The target is the signal transduction histidine-protein kinase BarA, with this sequence: MTKKRVLIIDDDARNIFALSATLRARSFECVSCLSAEEALKILSTDDAIDAILIDMMMPDIDGYEAIPMIKKIPLREQTYIVSVTAQAMMGDREKCLEAGADDYISKPVDVDKLLDSLRNI

The starting nanobody, numbered sequentially like the target, is: QVQLVESGGGLVQSGDSLRLSCTASGRTSGIIGMGWYRQAPGKRRELVADIFIGGITLYADSVKGRFTISRDNTKDTVYLQMNSLKPEDTAVYYCNALKPYTGREYWGKGTQVTVSS

All structures and effects on binding here are computed predictions, not measured results.

How does swapping the binder's Leu98 to Phe, where the CDR3 leucine rests against the target's Pro68, Met69 and Lys72, compare with the starting design?

It is predicted to underperform by a wide margin, and no reliable binding pose emerges. Leucine fits among these side chains, and a rigid aromatic ring is probably too bulky for the space.

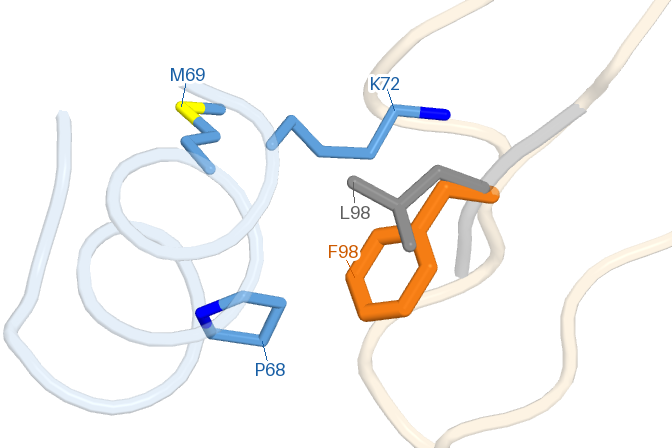
Leu98 to Phe, overlaid on the earlier design's pose near the target's Pro68, Met69 and Lys72, with the old side chain gray, the new one orange and target residues blue. Throughout, dashed lines are the polar contacts of just the one model drawn; the text goes by what most predictions agree on, which may be fewer bonds.

What is the expected effect of Pro100 to Leu, at a CDR3 position that lies against the target's Glu65?

It is expected to diminish binding sharply. The variant cannot be placed with confidence, perhaps because leucine projects farther than the compact proline ring and crowds the target's helix.

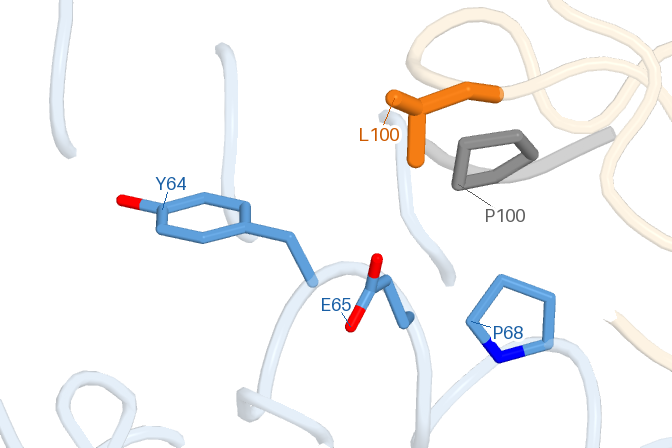
Pro100 to Leu, with the target's Tyr64, Glu65 and Pro68.

The binder's Ile32, in CDR1, contacts the target's Glu65 and Met69. Is Ile32 to Phe affinity-enhancing, affinity-reducing or neutral?

It is predicted to be strongly affinity-reducing, with no dependable pose. Both residues are hydrophobic, so the site probably depends on isoleucine's particular size and branched shape.

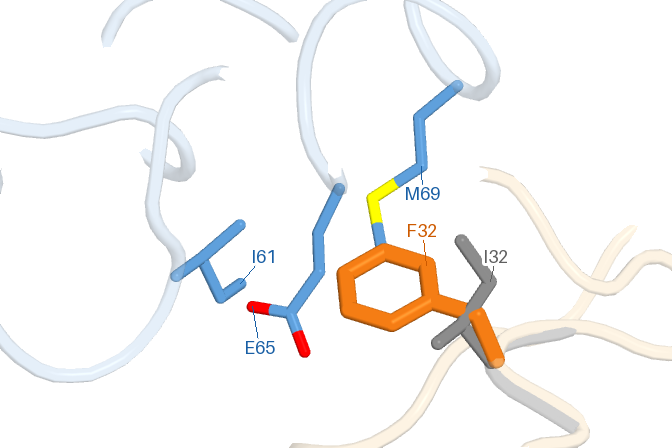
Ile32 to Phe, overlaid on the earlier design's pose near the target's Ile61, Glu65 and Met69.

Do Ile32 to Met, Lys99 to Arg and Thr102 to Asp together improve complementarity? Ile32 meets the target's Glu65 and Met69, while in CDR3 Lys99 only grazes its Pro68 and Thr102 its Glu98.

No, predicted binding worsens greatly and the pose becomes uncertain. Methionine may fit poorly where isoleucine sat, and Asp102 may repel the target's Glu98, but the swaps cannot be judged separately.

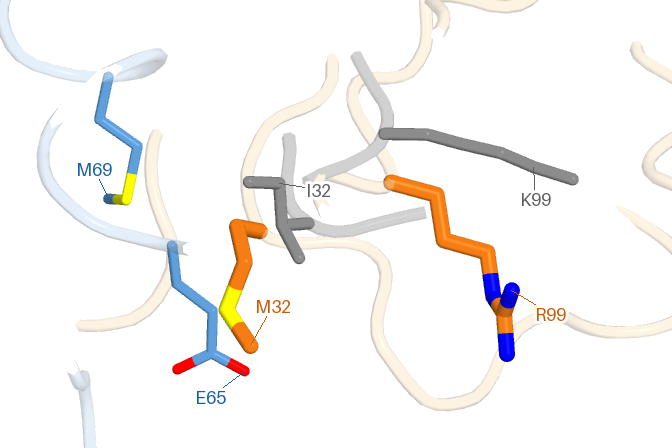
Ile32 to Met and Lys99 to Arg, with the target's Glu65 and Met69.

The binder's Tyr101, in CDR3, leans on the target's Tyr64 and shares a backbone hydrogen bond with it. Can the Tyr101 to His variant out-bind the starting design?

Yes, it is predicted to, and it becomes the parent sequence for further swaps. His101 keeps both the packing and the hydrogen bond. Its smaller ring may sit more comfortably, though the unchanged contacts do not explain the gain.

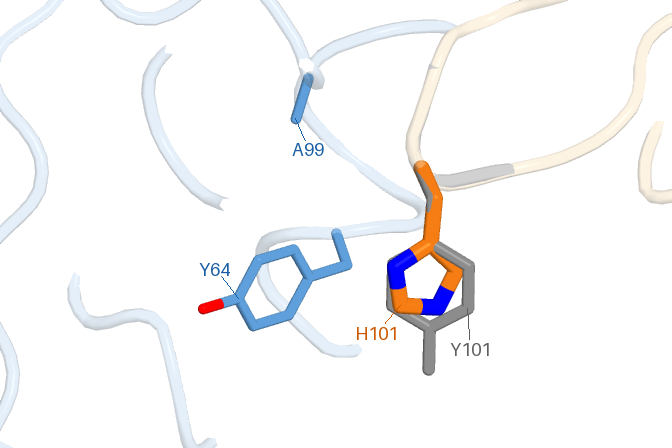
Tyr101 to His, with the target's Tyr64 and Ala99.

If the parent sequence acquires Asn96 to Asp, at a CDR3 residue that hydrogen-bonds to the target's Lys72, which way would binding move?

Probably nowhere: the prediction stays about flat, so Asn96 is kept. Asp96 forms a salt bridge with Lys72, and the binder's His101 gains a backbone hydrogen bond to the target's Ala99. With the binder's Asp50 and Glu105 already near that lysine, another negative charge may add little.

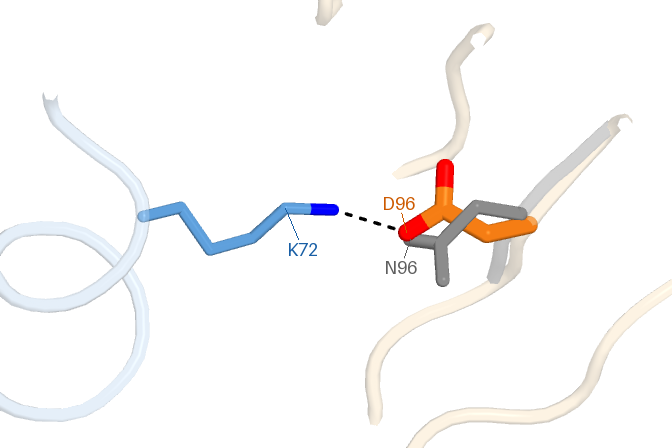
Asn96 to Asp, with the target's Lys72.

How do Phe52 to Val, Asn96 to Glu and Leu98 to Tyr together compare with the parent sequence? All of the old residues touch the target's Lys72; Phe52, in CDR2, also meets its Met69, and Leu98 its Pro68 and Met69.

The variant probably underperforms by far, and the model finds no convincing pose. An aromatic ring at binder position 98 has already fared badly alone, but shrinking Phe52 or lengthening residue 96 could also disturb the fit around Lys72.

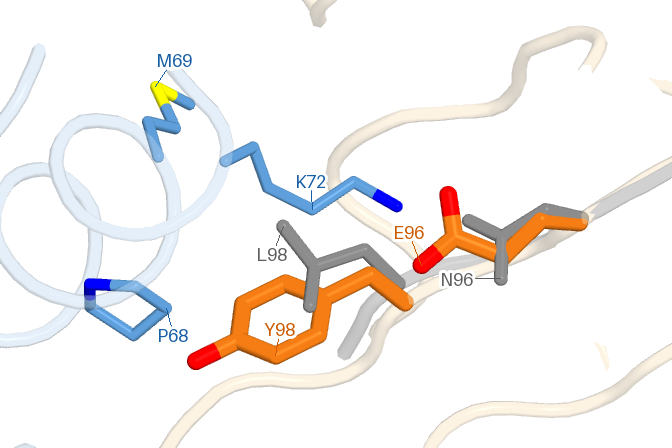
Leu98 to Tyr and Asn96 to Glu, overlaid on the earlier design's pose near the target's Pro68, Met69 and Lys72.

What should we expect from Asn96 to Lys, which replaces a hydrogen-bonding partner of the target's Lys72?

It is expected to diminish binding severely, leaving no trustworthy pose. Asparagine and aspartate can both accept a hydrogen bond from Lys72. Lysine cannot, and probably pushes a like charge toward it.

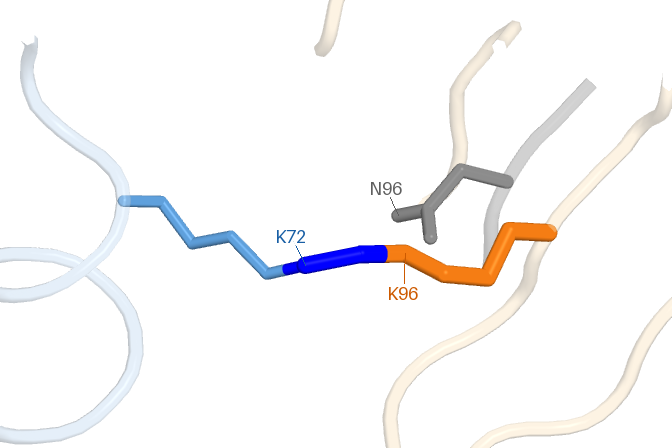
Asn96 to Lys, with the target's Lys72.

How would you classify the variant with Ile32 to Leu, Asp50 to Ser and Phe52 to Met? Ile32 lies against the target's Glu65 and Met69, Phe52 against its Met69 and Lys72, and Asp50 in CDR2 only brushes Lys72 in this parent.

It is predicted to be heavily affinity-reducing, and its placement is unreliable. Reshaping the packing around Met69 while removing a negative charge near Lys72 is a plausible cause, though no single swap can be blamed.

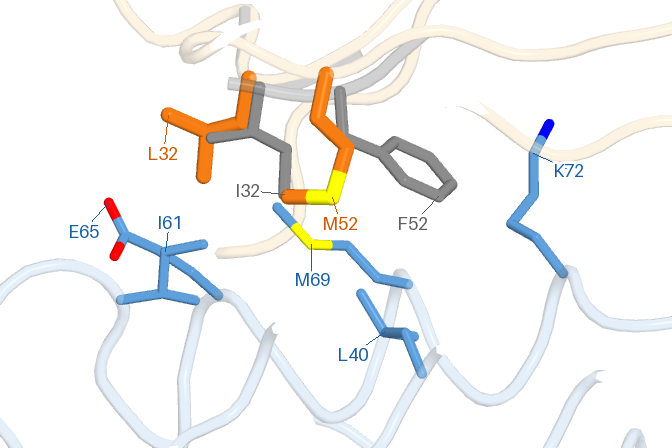
Phe52 to Met and Ile32 to Leu, overlaid on the earlier design's pose near the target's Leu40, Ile61, Glu65, Met69 and Lys72.

Does Ile53 to Val improve complementarity where this CDR2 residue covers the target's Ile61 and Met69?

No, predicted binding worsens. Val53 still reaches Ile61 but loses Met69, suggesting that isoleucine's extra carbon helps cover this hydrophobic patch.

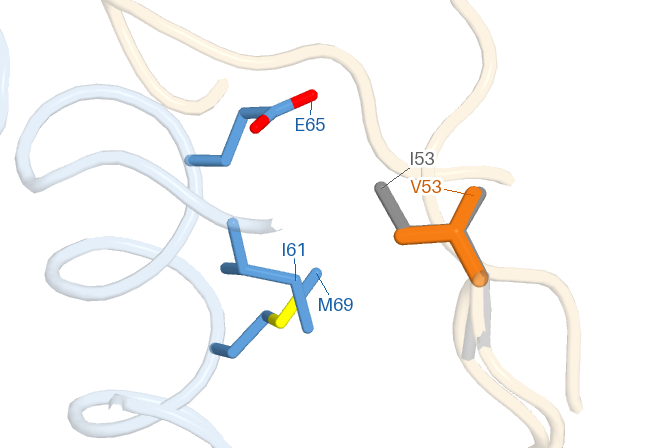
Ile53 to Val, with the target's Ile61, Glu65 and Met69.

Can Ile32 to Val, which shortens the side chain resting on the target's Glu65 and Met69, out-bind the parent sequence?

No, it is predicted to fall far short, without a settled pose. Since both the larger phenylalanine and the smaller valine do badly, the site appears closely matched to isoleucine.

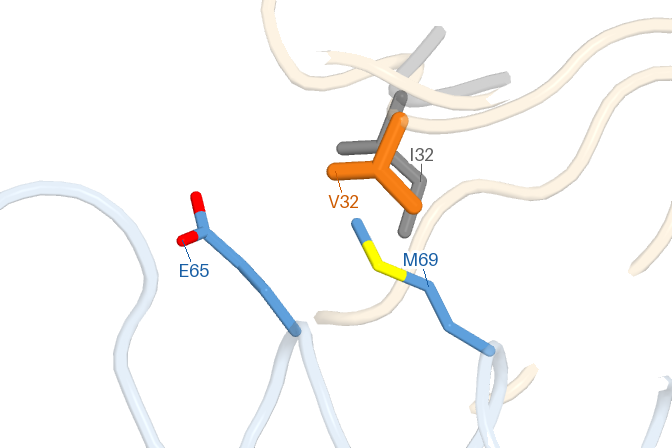
Ile32 to Val, with the target's Glu65 and Met69.

Which way would binding move with Ile53 to Ser, Leu58 to Ile and His101 to Arg? Ile53 touches the target's Ile61 and Met69, Leu58 in CDR2 touches its Ile73, and His101 has packing and a backbone hydrogen bond with its Tyr64.

Steeply downward, most likely, as the model yields no credible pose. Small, polar serine probably gives up hydrophobic contact at binder position 53, although the other swaps may contribute.

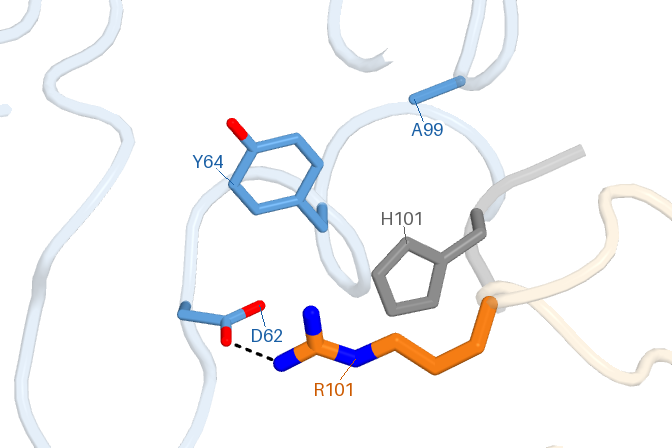
His101 to Arg, with the target's Asp62, Tyr64 and Ala99.

How does Pro100 to Ala, at the CDR3 residue resting on the target's Glu65, compare with the parent sequence?

It probably outperforms the parent, and takes its place. Ala100 keeps the Glu65 contact, which the binder's Ile53 now shares. His101 adds a backbone hydrogen bond to the target's Ala99, and Thr102 settles against the target's Glu98. Alanine may free the loop from proline's constraint without bringing leucine's bulk.

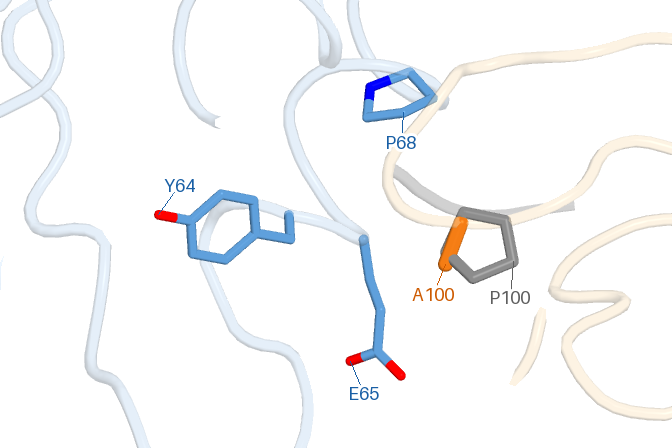
Pro100 to Ala, with the target's Tyr64, Glu65 and Pro68.

What effect is expected from Lys99 to Arg, given that the lysine only skims the target's Pro68?

Essentially none is expected, and Lys99 stays. Arg99 makes the same glancing contact, so these long, positively charged side chains seem interchangeable here.

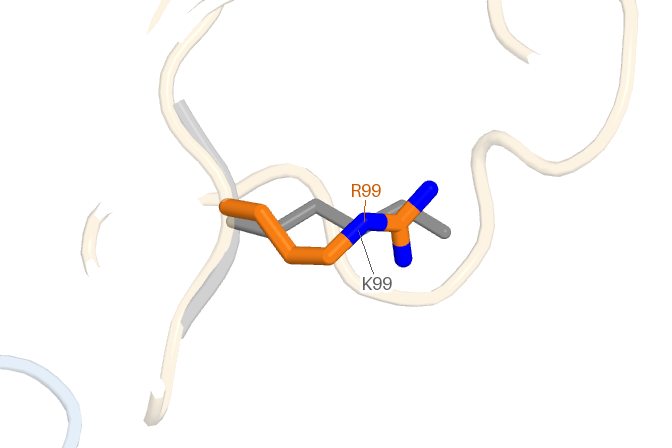
Lys99 to Arg, with no target residue close enough to be drawn.

Is Lys99 to His, at that same light contact with the target's Pro68, affinity-enhancing, affinity-reducing or neutral?

It is predicted to be affinity-reducing. His99 still grazes Pro68, but the neighboring binder residue Ala100 loses its contact with the target's Glu65. The cost may be indirect, through a shift in the loop.

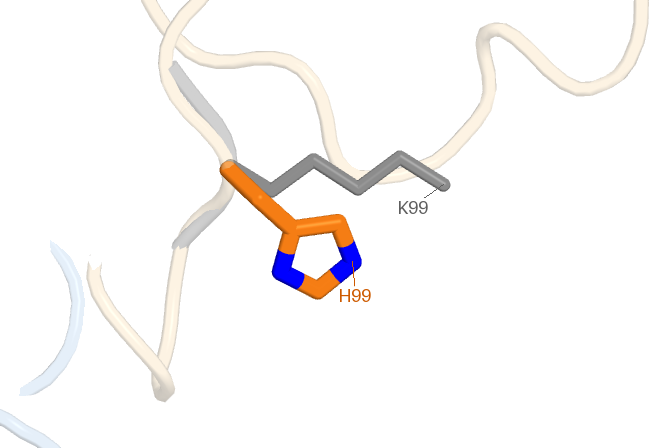
Lys99 to His, with no target residue near enough to be drawn.

Do Asp50 to Lys, Leu58 to Trp and Lys99 to Val improve the fit? In this parent, Asp50 forms a salt bridge with the target's Lys72, Leu58 lies on its Ile73, and Lys99 brushes its Pro68.

No, modelled binding is much worse and no pose is convincing. The charge reversal probably repels Lys72, and tryptophan may be too large beside Ile73, but neither is tested alone.

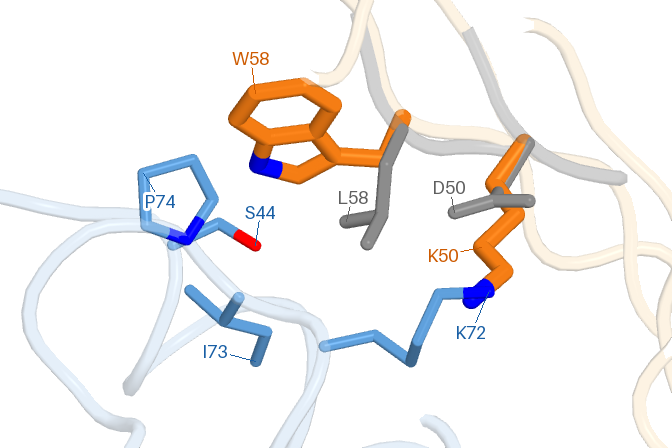
Leu58 to Trp and Asp50 to Lys, overlaid on the earlier design's pose near the target's Ser44, Lys72, Ile73 and Pro74.

Can a variant with Gly30 to Ser, Ile53 to Ser and His101 to Arg out-bind the parent sequence? Gly30, in CDR1, has no lasting target contact, and Ile53 meets the target's Ile61, Glu65 and Met69. His101 rests on the target's Tyr64, with backbone hydrogen bonds to it and to Ala99.

No, it is predicted to fall far short. Ser30 stays clear of the target and Arg101 preserves the histidine's contacts, but Ser53 only grazes Ile61 and Met69. Lost hydrophobic packing is the likeliest cause, in line with the valine result at position 53, though serine is not tested alone.

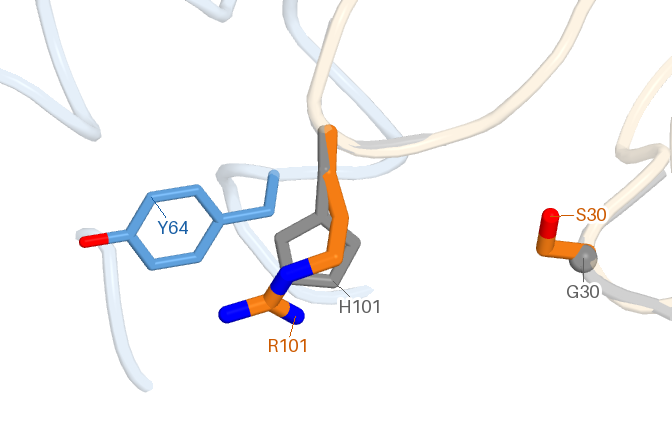
His101 to Arg and Gly30 to Ser, with the target's Tyr64.

Where would binding move with Thr28 to Leu in CDR1, plus Gly54 to Arg and Gly55 to Asp in CDR2? None of the old residues touches the target consistently.

Upward, most likely, and this variant becomes the parent sequence. Arg54 lies against the target's Asp60 and Ile61 and forms a salt bridge with Asp60, while Leu28 and Asp55 make no lasting contact. The binder's Leu58 gains contact with the target's Lys72, and Ile53 loses its hold on Ile61. The new charge pair is a plausible explanation, but the gain belongs to the swaps as a group.

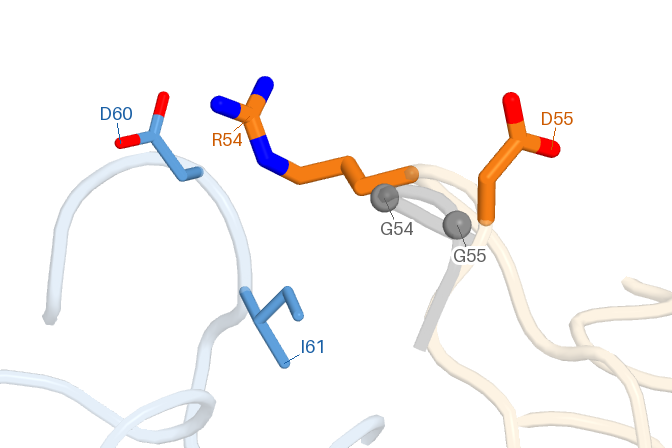
Gly54 to Arg and Gly55 to Asp, with the target's Asp60 and Ile61.

How does Thr102 to Ala, where the threonine sits against the target's Glu98, compare with the parent sequence?

It probably underperforms, so Thr102 stays. Ala102 only skims the target's Glu98 and Ala99, and His101 loses its backbone hydrogen bond to Ala99. The binder's Leu58 also slips off the target's Lys72 and Leu98 off its Met69, although Ile53 regains Ile61. Threonine may steady this end of CDR3 and, through it, the wider interface.

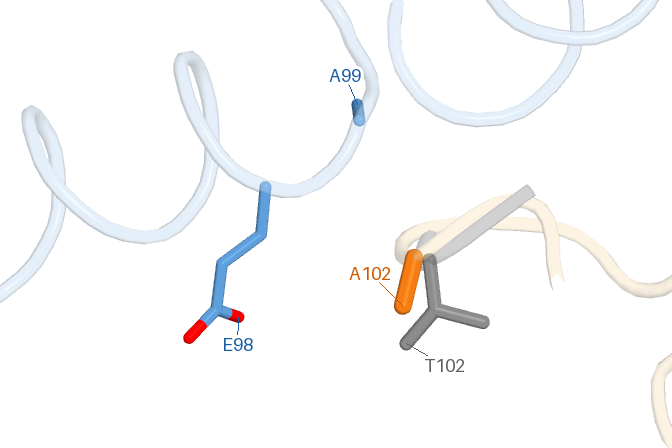
Thr102 to Ala, with the target's Glu98 and Ala99.

Which design comes out best overall?

It is the one carrying Thr28 to Leu, Gly54 to Arg, Gly55 to Asp, Pro100 to Ala and Tyr101 to His. It is predicted to bind far better than the starting design, with a confidently modelled interface.

Its sequence is: QVQLVESGGGLVQSGDSLRLSCTASGRLSGIIGMGWYRQAPGKRRELVADIFIRDITLYADSVKGRFTISRDNTKDTVYLQMNSLKPEDTAVYYCNALKAHTGREYWGKGTQVTVSS

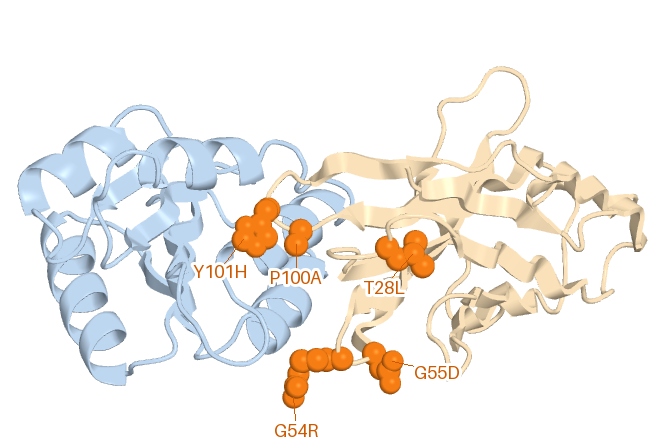
The whole final complex, with the target pale blue, the binder pale orange and the side chains that differ from the start as orange spheres.

What does this target want from a binder?

The predictions favor closely fitted hydrophobic side chains around the target's Met69, supplied by the binder's Ile32, Phe52, Ile53 and Leu98. They also favor negative or hydrogen-bond-accepting partners for the target's Lys72: Asp50, Glu105, and Asn or Asp at position 96. Around these, the binder's Tyr37 and Leu58 flank Lys72, Leu58 also meets the target's Ile73, Leu47 its Pro74, and Ile56 its Glu37 and Leu40.

In CDR3, the predictions prefer Lys or Arg at 99, a small alanine at 100 against the target's Glu65, histidine at 101 beside its Tyr64, and threonine at 102 against its Glu98. Arginine at binder position 54, reaching the target's Asp60, is favored as part of a combined change.

They argue against resizing the binder's Ile32, trimming Ile53 or Thr102, adding bulk at 98 or 100, putting histidine at 99, and pointing a positive charge at the target's Lys72.